User: The target is small ribosomal subunit protein bS16 from Desulforudis audaxviator.

Target sequence: MAVKIRLKRMGAKRDPFYRIVVSDARSPRDGRFIEQIGYYDPLEEPARISVDEAKARVWLQQGAQMTETVRSLFKKSGVLERLGAERAEERG

Starting antibody Fv, numbered sequentially along each chain: VH: QVQLVQSGAEVKKPGASVKVSCKGSGYNFYKSVAHWVRQAPGQRLEWIGEIAPKYGFTRYNQKFKGRVTLTVDISASTAYMELSSLRSEDTAVYYCARFPYNGKEPDIWGQGTLVTVSS VL: DVVMTQSPLSLPVTPGEPASISCRSSQSLNSSYSLYNFNWYLQKPGQSPQLLIYGISNRYSGVPDRFSGSGSGTDFTLKISRVEAEDVGVYYCMQRLHEPITFGQGTKVEIK

Modelled complex:
Amino acid sequence: MAVKIRLKRMGAKRDPFYRIVVSDARSPRDGRFIEQIGYYDPLEEPARISVDEAKARVWLQQGAQMTETVRSLFKKSGVLERLGAERAEERG
Amino acid sequence: QVQLVQSGAEVKKPGASVKVSCKGSGYNFYKSVAHWVRQAPGQRLEWIGEIAPKYGFTRYNQKFKGRVTLTVDISASTAYMELSSLRSEDTAVYYCARFPYNGKEPDIWGQGTLVTVSS
Amino acid sequence: DVVMTQSPLSLPVTPGEPASISCRSSQSLNSSYSLYNFNWYLQKPGQSPQLLIYGISNRYSGVPDRFSGSGSGTDFTLKISRVEAEDVGVYYCMQRLHEPITFGQGTKVEIK
């Protein structure tokens, strides 16, 4: 079945951070995930975002769906642009 | 003061593994990302990967995927890089480093660890 | 991978003279979301690399103002207005916009 790329909340109540994970679409939100492909720490200034773009590319090519929150985050951080630009250069 | 102190030089045979340590001091090890970079004789610097202790996250240069493992011991403020299935072209000086993220973090490099792979 | 190409690879200089090093990337390094897209490092003899310039043109803390960086897109330049004996070593350009992080071949600056 389809997999999704989502945020998994971590850290303390007043010091949260998120893992960016790939999970089965049917899995509970706080359940197990297949693979961590990044992290997001909104309390850093500026917010800290890191994505294993090679892993992200593979999962997206295999049809993984980003949640709305992940898509917004990847857009703001330039991840979506780099994945598209890098893919185009690999073809040409 | 902020320091990264690496383990000593290693001599290995092809097919072996090596594990280089990098002890940090003078900063918050838990919140900092450790990078690994190597430099073969006469060659350019080459990024191996990074590990983020707080976030439980590693990212590898695809060139080394499958042969390199990055780990940390948070209580010892020490990062480790293990490279397996060594070849003669893995002979290099291996550095751990901190790269600036938000303009306030210093750029700091360890002293380097020479790994020699010879038969 | 983004290929970083430096020129020249060897640069003998007379102290007091200017020096210029170019770096070309195989992909654009323009960015509106990264302050560290393109950087210059110096590796002095027997030492680890040290950051000189980040974000194309910003001098890192403690770096003398005789060092300046410029460029955009795929073409970048490091200039040393008056080379001093302490400036000898190998200069590397580095990009960290695209994964993986990549470095240029290095430019060896030495006193002739």
């Amino acid at each position: 079945m389809a997999v999704k790329i989502r945020l998994k909340r971590m850290g303390a109540k007043r010091d949260p951070f998120y893992r960016i994970v790939v999970s089965d679409a049917r899995s509970p939100r706080d359940g197990r995930f297949i693979e961590q492909i990044g992290y997001y720490d909104p309390l850093e200034e500026p917010a800290r975002i890191s994505v294993d773009e090679a892993k992200a590319r593979v999962w997206l090519q295999q049809g993984a769906q980003m949640t709305e929150t992940v898509r917004s985050l990847f857009k703001k951080s330039g991840v979506l642009e780099r994945l598209g630009a890098e893919r185009a250069e690999e073809r040409g | 003061q902020v320091q990264l102190v690496q383990s000593g030089a290693e001599v290995k045979k092809p097919g072996a593994s090596v594990k280089v340590s990098c002890k940090g001091s003078g900063y918050n090890f838990y919140k900092s990302v450790a990078h690994w970079v190597r430099q073969a004789p006469g060659q350019r610097l080459e990024w191996i990967g990074e590990i983020a202790p707080k976030y439980g996250f590693t990212r590898y240069n695809q060139k080394f995927k499958g042969r390199v493992t990055l780990t940390v011991d948070i209580s010892a403020s020490t990062a480790y890089m293990e490279l397996s299935s060594l070849r003669s072209e893995d002979t290099a000086v291996y550095y751990c480093a901190r790269f600036p993220y938000n303009g306030k973090e210093p750029d700091i490099w360890g002293q380097g660890t020479l790994v020699t792979v010879s038969s | 991978d983004v290929v970083m190409t430096q020129s020249p690879l060897s640069l003998p200089v007379t102290p007091g003279e200017p020096a210029s090093i170019s770096c070309r990337s195989s992909q654009s390094l323009n960015s509106s979301y990264s302050l560290y897209n393109f950087n210059w490092y110096l590796q002095k003899p027997g030492q680890s690399p040290q950051l000189l310039i980040y974000g194309i043109s910003n001098r890192y803390s403690g770096v003398p103002d005789r060092f300046s960086g410029s460029g955009s897109g795929t073409d970048f330049t490091l200039k040393i207005s008056r080379v001093e004996a302490e400036d000898v070593g190998v200069y590397y350009c580095m990009q960290r916009l695209h994964e993986p992080i990549t470095f240029g071949q290095g430019t060896k600056v030495e006193i002739k």

Every structure and binding outcome discussed here is computed, not measured.

What's the binding verdict on heavy-chain Y101H?

Reply: Favorable: stronger predicted binding, so this becomes the baseline. In CDR-H3, Tyr101 hydrogen-bonds to the target backbone at Ala47 and Ile49. Histidine bonds to the backbone of target Pro46 instead, resting against both Pro46 and Arg48. The smaller ring may fit this loop better, although heavy-chain Glu105 loses its salt bridge to target Arg48.

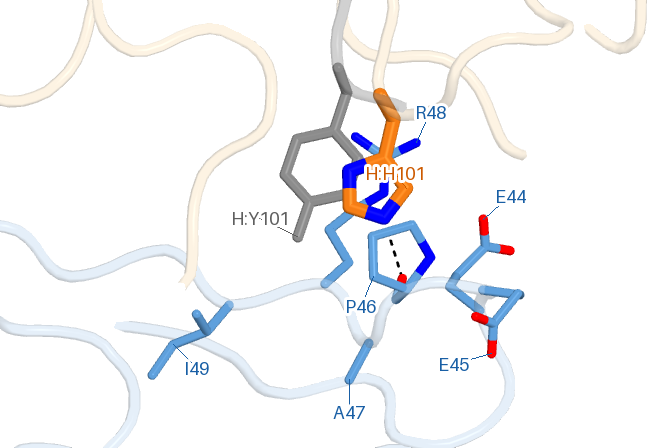
Heavy-chain Y101H near target Pro46 and Arg48, with the old side chain gray, the new one orange and target residues blue. These views use one predicted model apiece and draw its polar contacts as dashes; the text goes by what most predictions agree on, which may be fewer bonds.

User: Might heavy-chain E105L with light-chain Y33N and H98Y bind more poorly?

Reply: Yes, poorer binding is expected. Leu105 removes a charge close to target Glu44, but Asn33 gives up contact with target Gly78 while gaining a backbone hydrogen bond at Ser77. Losing the tyrosine ring may matter, though this step doesn't isolate it.

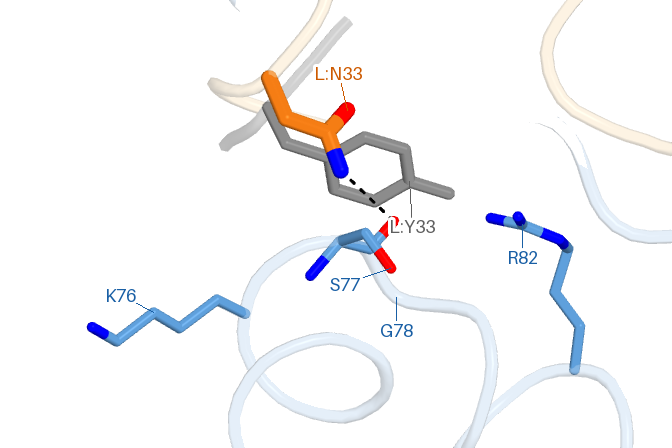
Light-chain Y33N beside target Ser77 and Gly78.

User: What's the effect of light-chain H98W?

Reply: Neutral, by prediction, so the baseline stays. Either ring at this CDR-L3 position lies against target Arg82, and the larger one brings no evident advantage.

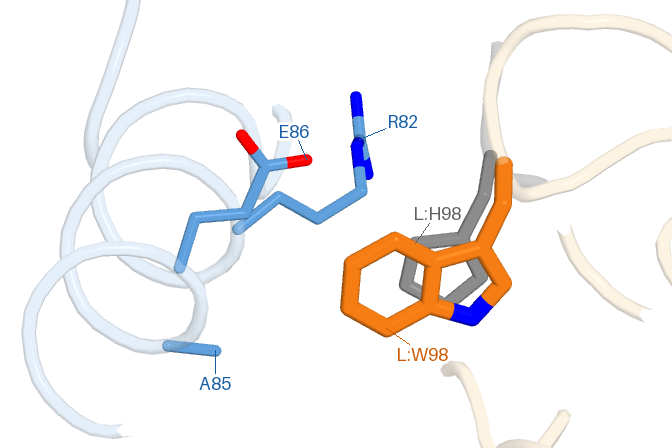
Light-chain H98W with target Arg82, Ala85 and Glu86.

User: Tell me plainly whether heavy-chain H101N with light-chain Y33Q helps or harms.

Reply: It harms predicted binding. Asn101 only grazes target Pro46 and Arg48 and lacks histidine's hydrogen bond, while Gln33 bonds to target Ser77 but loses Gly78. Both substitutions remove a ring, and new salt bridges elsewhere apparently don't compensate.

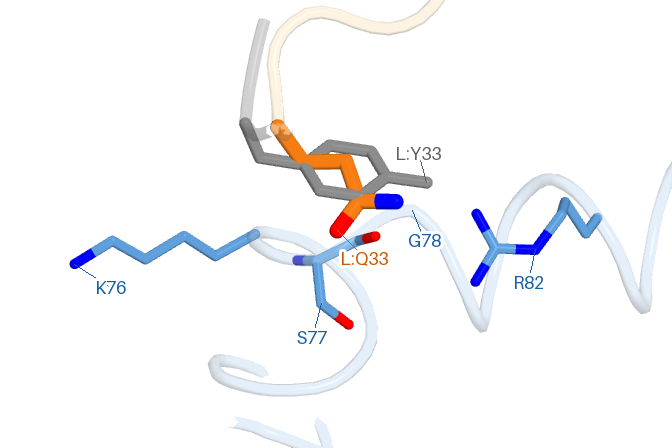
Light-chain Y33Q near target Ser77 and Gly78.

User: What's the verdict on heavy-chain K31E and Y55S with light-chain E99K?

Reply: Unfavorable: far weaker predicted binding. In the baseline, Tyr55 of CDR-H2 touches target Phe17, Tyr39 and Arg48 and hydrogen-bonds to Asp41. Serine is much smaller, and the other substitutions reverse charges, but the variant can't be placed reliably on the target, so the cause is uncertain.

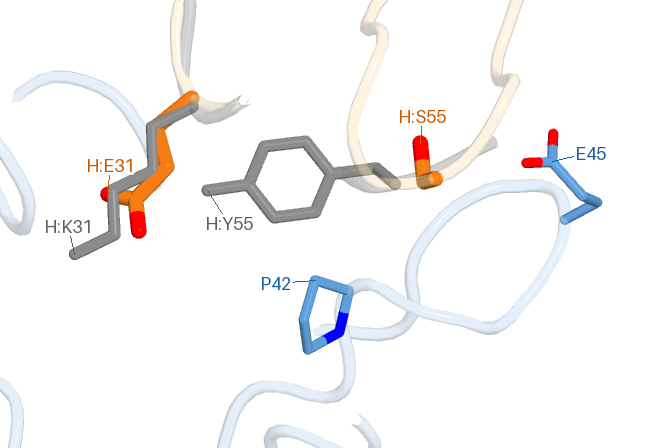
Heavy-chain Y55S and K31E near target Pro42 and Glu45, with the old binder overlaid on the new pose.

User: Might light-chain H98Y alone weaken binding?

Reply: No; predicted binding is similar. Tyrosine keeps the contact with target Arg82 and reaches Ala85, without enough benefit to be kept. This suggests it wasn't the main liability in its earlier combination.

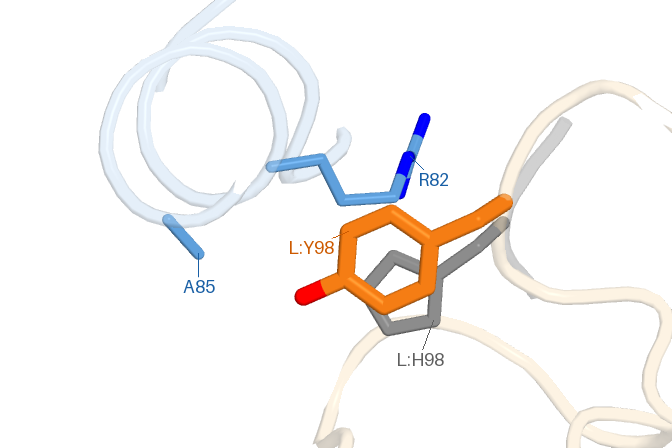
Light-chain H98Y beside target Arg82 and Ala85.

User: What does light-chain H98F do?

Reply: Nothing much, as modelled. Phenylalanine also leans on target Arg82, so that contact doesn't seem to need histidine's ring nitrogens.

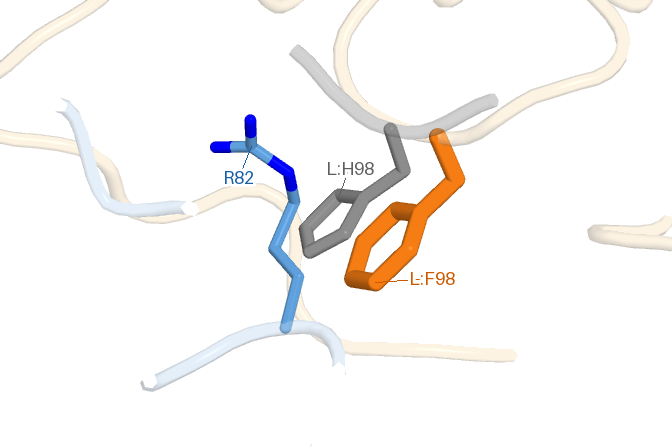
Light-chain H98F next to target Arg82.

User: Do heavy-chain K31R and G56K help or harm?

Reply: They help slightly in the prediction, and both join the baseline. Lys31 in CDR-H1 only brushes the target, whereas arginine forms a salt bridge with target Asp15. Lys56 sits near target Arg19, a like charge. The bridge plausibly outweighs that repulsion, but neither substitution is tested alone.

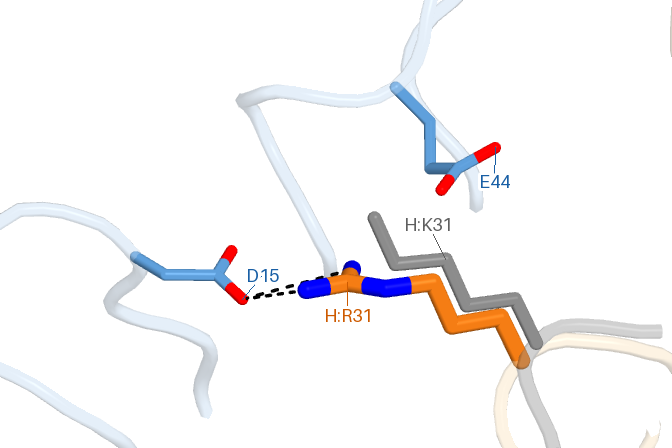
Heavy-chain K31R with target Asp15 and Glu44.

User: What's the verdict on heavy-chain R31K and H101Y with light-chain L35P?

Reply: Unfavorable: weaker computed binding. The bridge to target Asp15 disappears, Tyr101 returns to its earlier backbone partners, and Pro35 loses leucine's contact with target Pro46. This fits a preference for heavy-chain Arg31 and His101, though proline may share the blame.

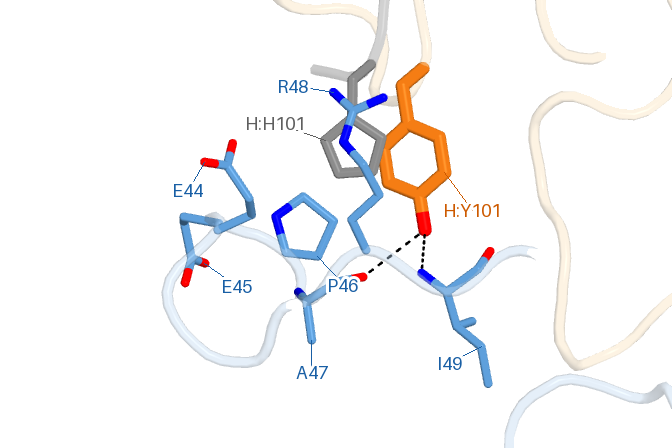
Heavy-chain H101Y along target residues Glu44 to Ile49.

User: Might heavy-chain V33Y with light-chain Y33T and L35F bind more poorly?

Reply: Yes, that is the prediction. The new heavy-chain tyrosine hydrogen-bonds to target Glu44, and Phe35 still meets target Pro46. Threonine, however, trades contact with target Ser77 and Gly78 for a backbone bond at Lys76. Again, new polar contacts don't rescue a variant lacking light-chain Tyr33.

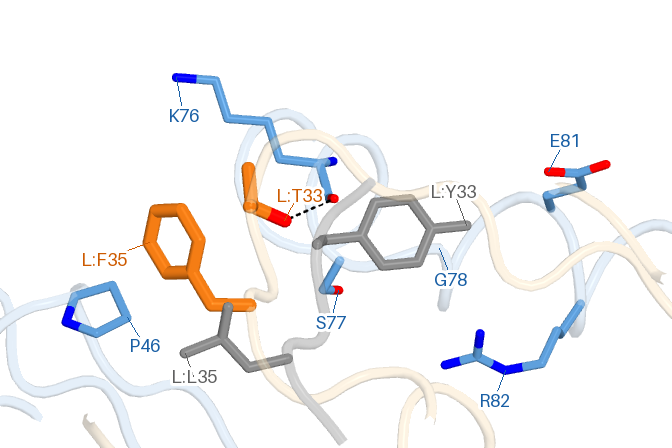
Light-chain Y33T and L35F near target Pro46, Lys76, Ser77 and Gly78.

User: What's the effect of heavy-chain K54F, F57H and R59L?

Reply: Negative, as predicted binding falls. Phe54 still touches target Phe17 but cannot replace lysine's salt bridges to Asp15 and Asp41. His57 retains most of phenylalanine's contacts, while Leu59 loses hydrogen bonds to target Ser50 and Val51. Removing positive charge from this acidic surface is a likely cost.

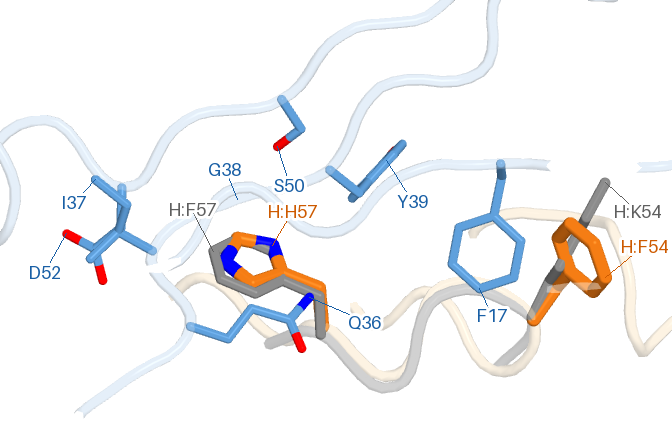
Heavy-chain F57H and K54F with target Phe17 and Gln36 to Tyr39.

User: Plainly, do light-chain L35K, N37P and E99Q help or harm?

Reply: They help predicted binding slightly, and all three enter the baseline. Glu99 in CDR-L3 sits near the target's acidic Asp52 and Glu53. Neutral glutamine removes that repulsion and can donate hydrogen bonds, adding bonds to the target's Val51 backbone and Glu53 side chain. Lys35 and Pro37 make no lasting target contact, but an effect on loop shape can't be excluded.

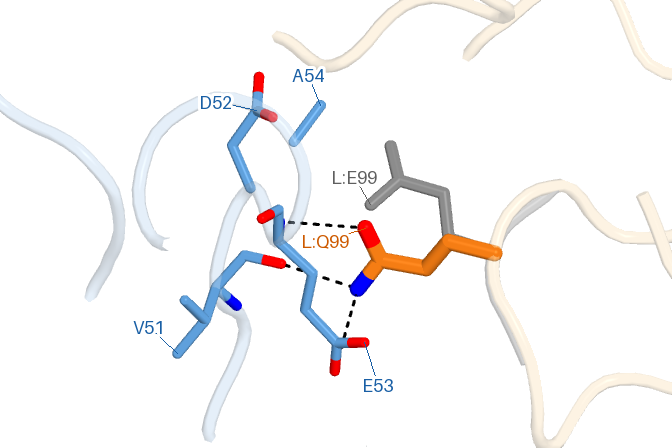
Light-chain E99Q beside target Val51, Asp52 and Glu53.

User: What's the verdict on heavy-chain G103E with light-chain N30Q and H98Y?

Reply: Indifferent: no real change is predicted, and none is kept. Heavy-chain position 103 and light-chain position 30 don't engage the target consistently, before or after. Tyr98 extends from target Arg82 to Ala85 and Glu86 without apparent benefit.

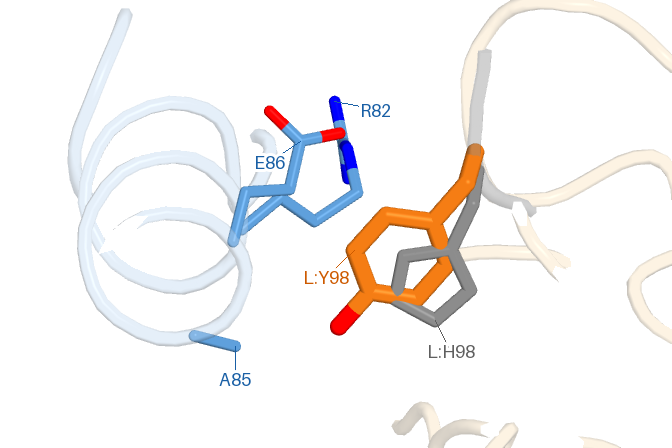
Light-chain H98Y with target Arg82, Ala85 and Glu86.

User: Might heavy-chain F57K with light-chain H98W bind more poorly?

Reply: Yes, far poorer binding is expected, and no dependable arrangement of the complex emerges. Phe57 normally lies across the target strand from Gln36 to Tyr39, where a flexible, charged lysine probably can't stand in for a flat ring. H98W alone is neutral on an earlier baseline, which points toward F57K.

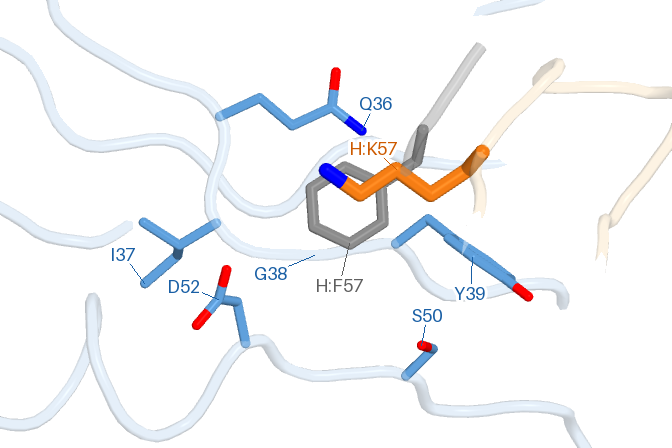
Heavy-chain F57K at target residues Gln36 to Tyr39.

User: What's the effect of light-chain S34Q?

Reply: Neutral, by prediction. Neither side chain at this CDR-L1 position holds a contact with the target, and serine stays.

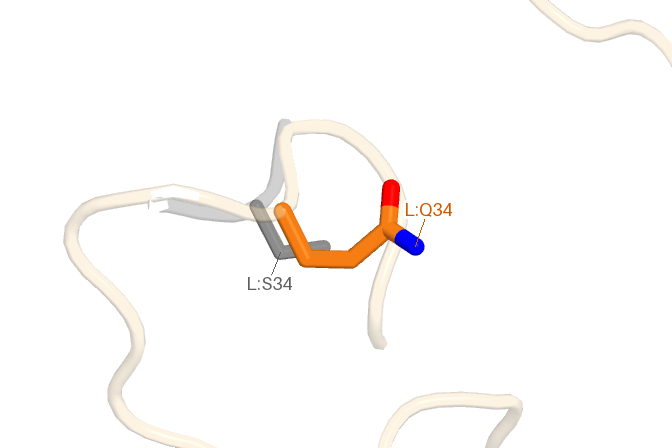
Light-chain S34Q, with no target residue close enough to show.

User: Do heavy-chain A52V and H101R with light-chain Q99N help or harm?

Reply: They harm predicted binding greatly, and the antibody sits differently. Val52 only skims target Tyr39, where alanine fits closely. Arg101 leaves target Pro46 and Arg48 for a salt bridge with Glu44, and the shorter Asn99 loses glutamine's hydrogen bonds. Any of these changes could be a cause or a consequence of the shift.

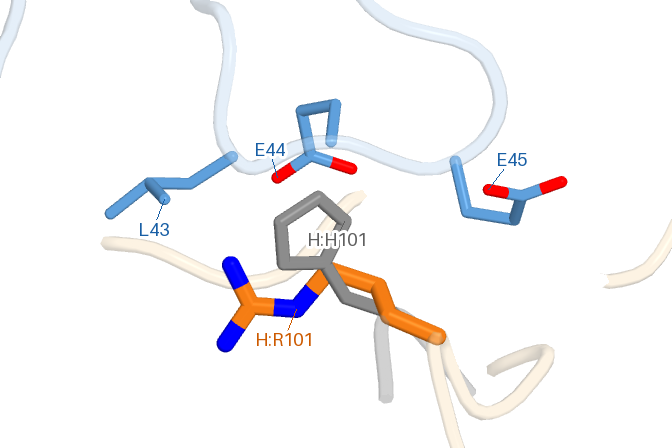
Heavy-chain H101R near target Leu43, Glu44 and Glu45, with the old binder overlaid on the new pose.

User: What's the verdict on heavy-chain Y55I, R59L and H101E?

Reply: Indifferent: predicted binding is similar, so the baseline stands. Ile55 keeps contact with target Phe17 and Tyr39, and Leu59 with target Asp52, while Glu101 hardly reaches target Pro46. All three lose hydrogen bonds. New contacts, including a bond from heavy-chain Tyr30 to target Asp15, may compensate, but they don't fully explain this tolerance.

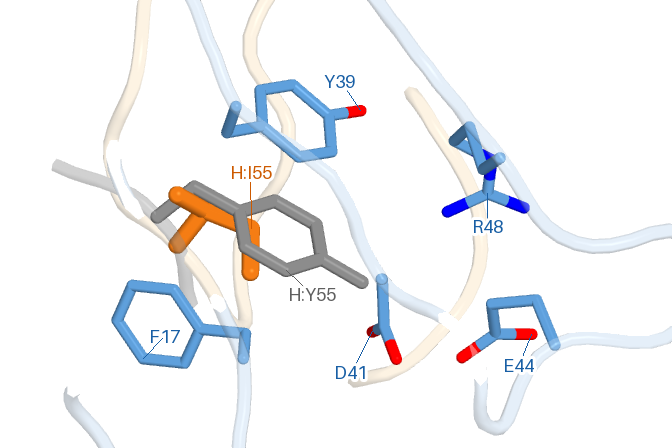
Heavy-chain Y55I with target Phe17, Tyr39, Asp41 and Arg48.

User: Which design comes out best overall?

Reply: The one carrying heavy-chain K31R, G56K and Y101H and light-chain L35K, N37P and E99Q. It is predicted to bind far better than the start, with a confidently modelled interface.

Its sequence: VH: QVQLVQSGAEVKKPGASVKVSCKGSGYNFYRSVAHWVRQAPGQRLEWIGEIAPKYKFTRYNQKFKGRVTLTVDISASTAYMELSSLRSEDTAVYYCARFPHNGKEPDIWGQGTLVTVSS VL: DVVMTQSPLSLPVTPGEPASISCRSSQSLNSSYSKYPFNWYLQKPGQSPQLLIYGISNRYSGVPDRFSGSGSGTDFTLKISRVEAEDVGVYYCMQRLHQPITFGQGTKVEIK

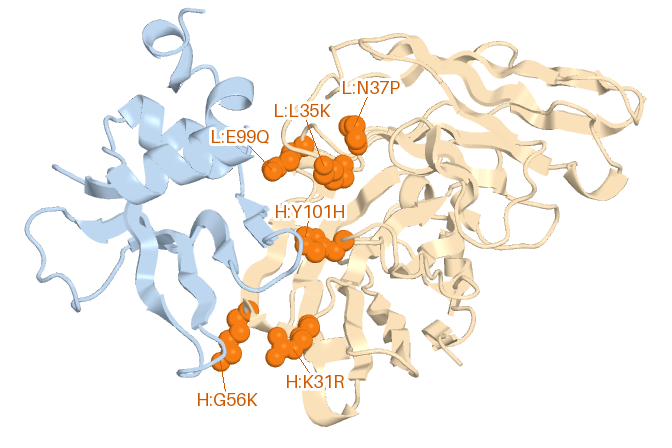
The whole final complex, with the target pale blue, the binder pale orange and side chains that differ from the start as orange spheres.

User: What does this target want from a binder?

Reply: In the heavy chain, the predictions favor an aromatic Phe57 against the target's Gln36 to Tyr39 strand, a small Ala52, and a sizeable, largely hydrophobic residue at 55 beside target Phe17 and Tyr39. They also favor positive Arg31 and Lys54 facing the target's Asp15 and Asp41 patch. Histidine does better than tyrosine at heavy-chain 101, although glutamate is tolerated in one combination.

In the light chain, they favor Tyr33 against target Ser77 and Gly78, and neutral, hydrogen-bonding Gln99 near target Asp52 and Glu53. Light-chain position 98 accepts any of the rings tried against target Arg82.

Most of these preferences are inferred from grouped substitutions. With that caution, the predictions argue against lysine at heavy-chain 57, removing the charge at heavy-chain 54, or exchanging light-chain Tyr33 for a smaller polar side chain.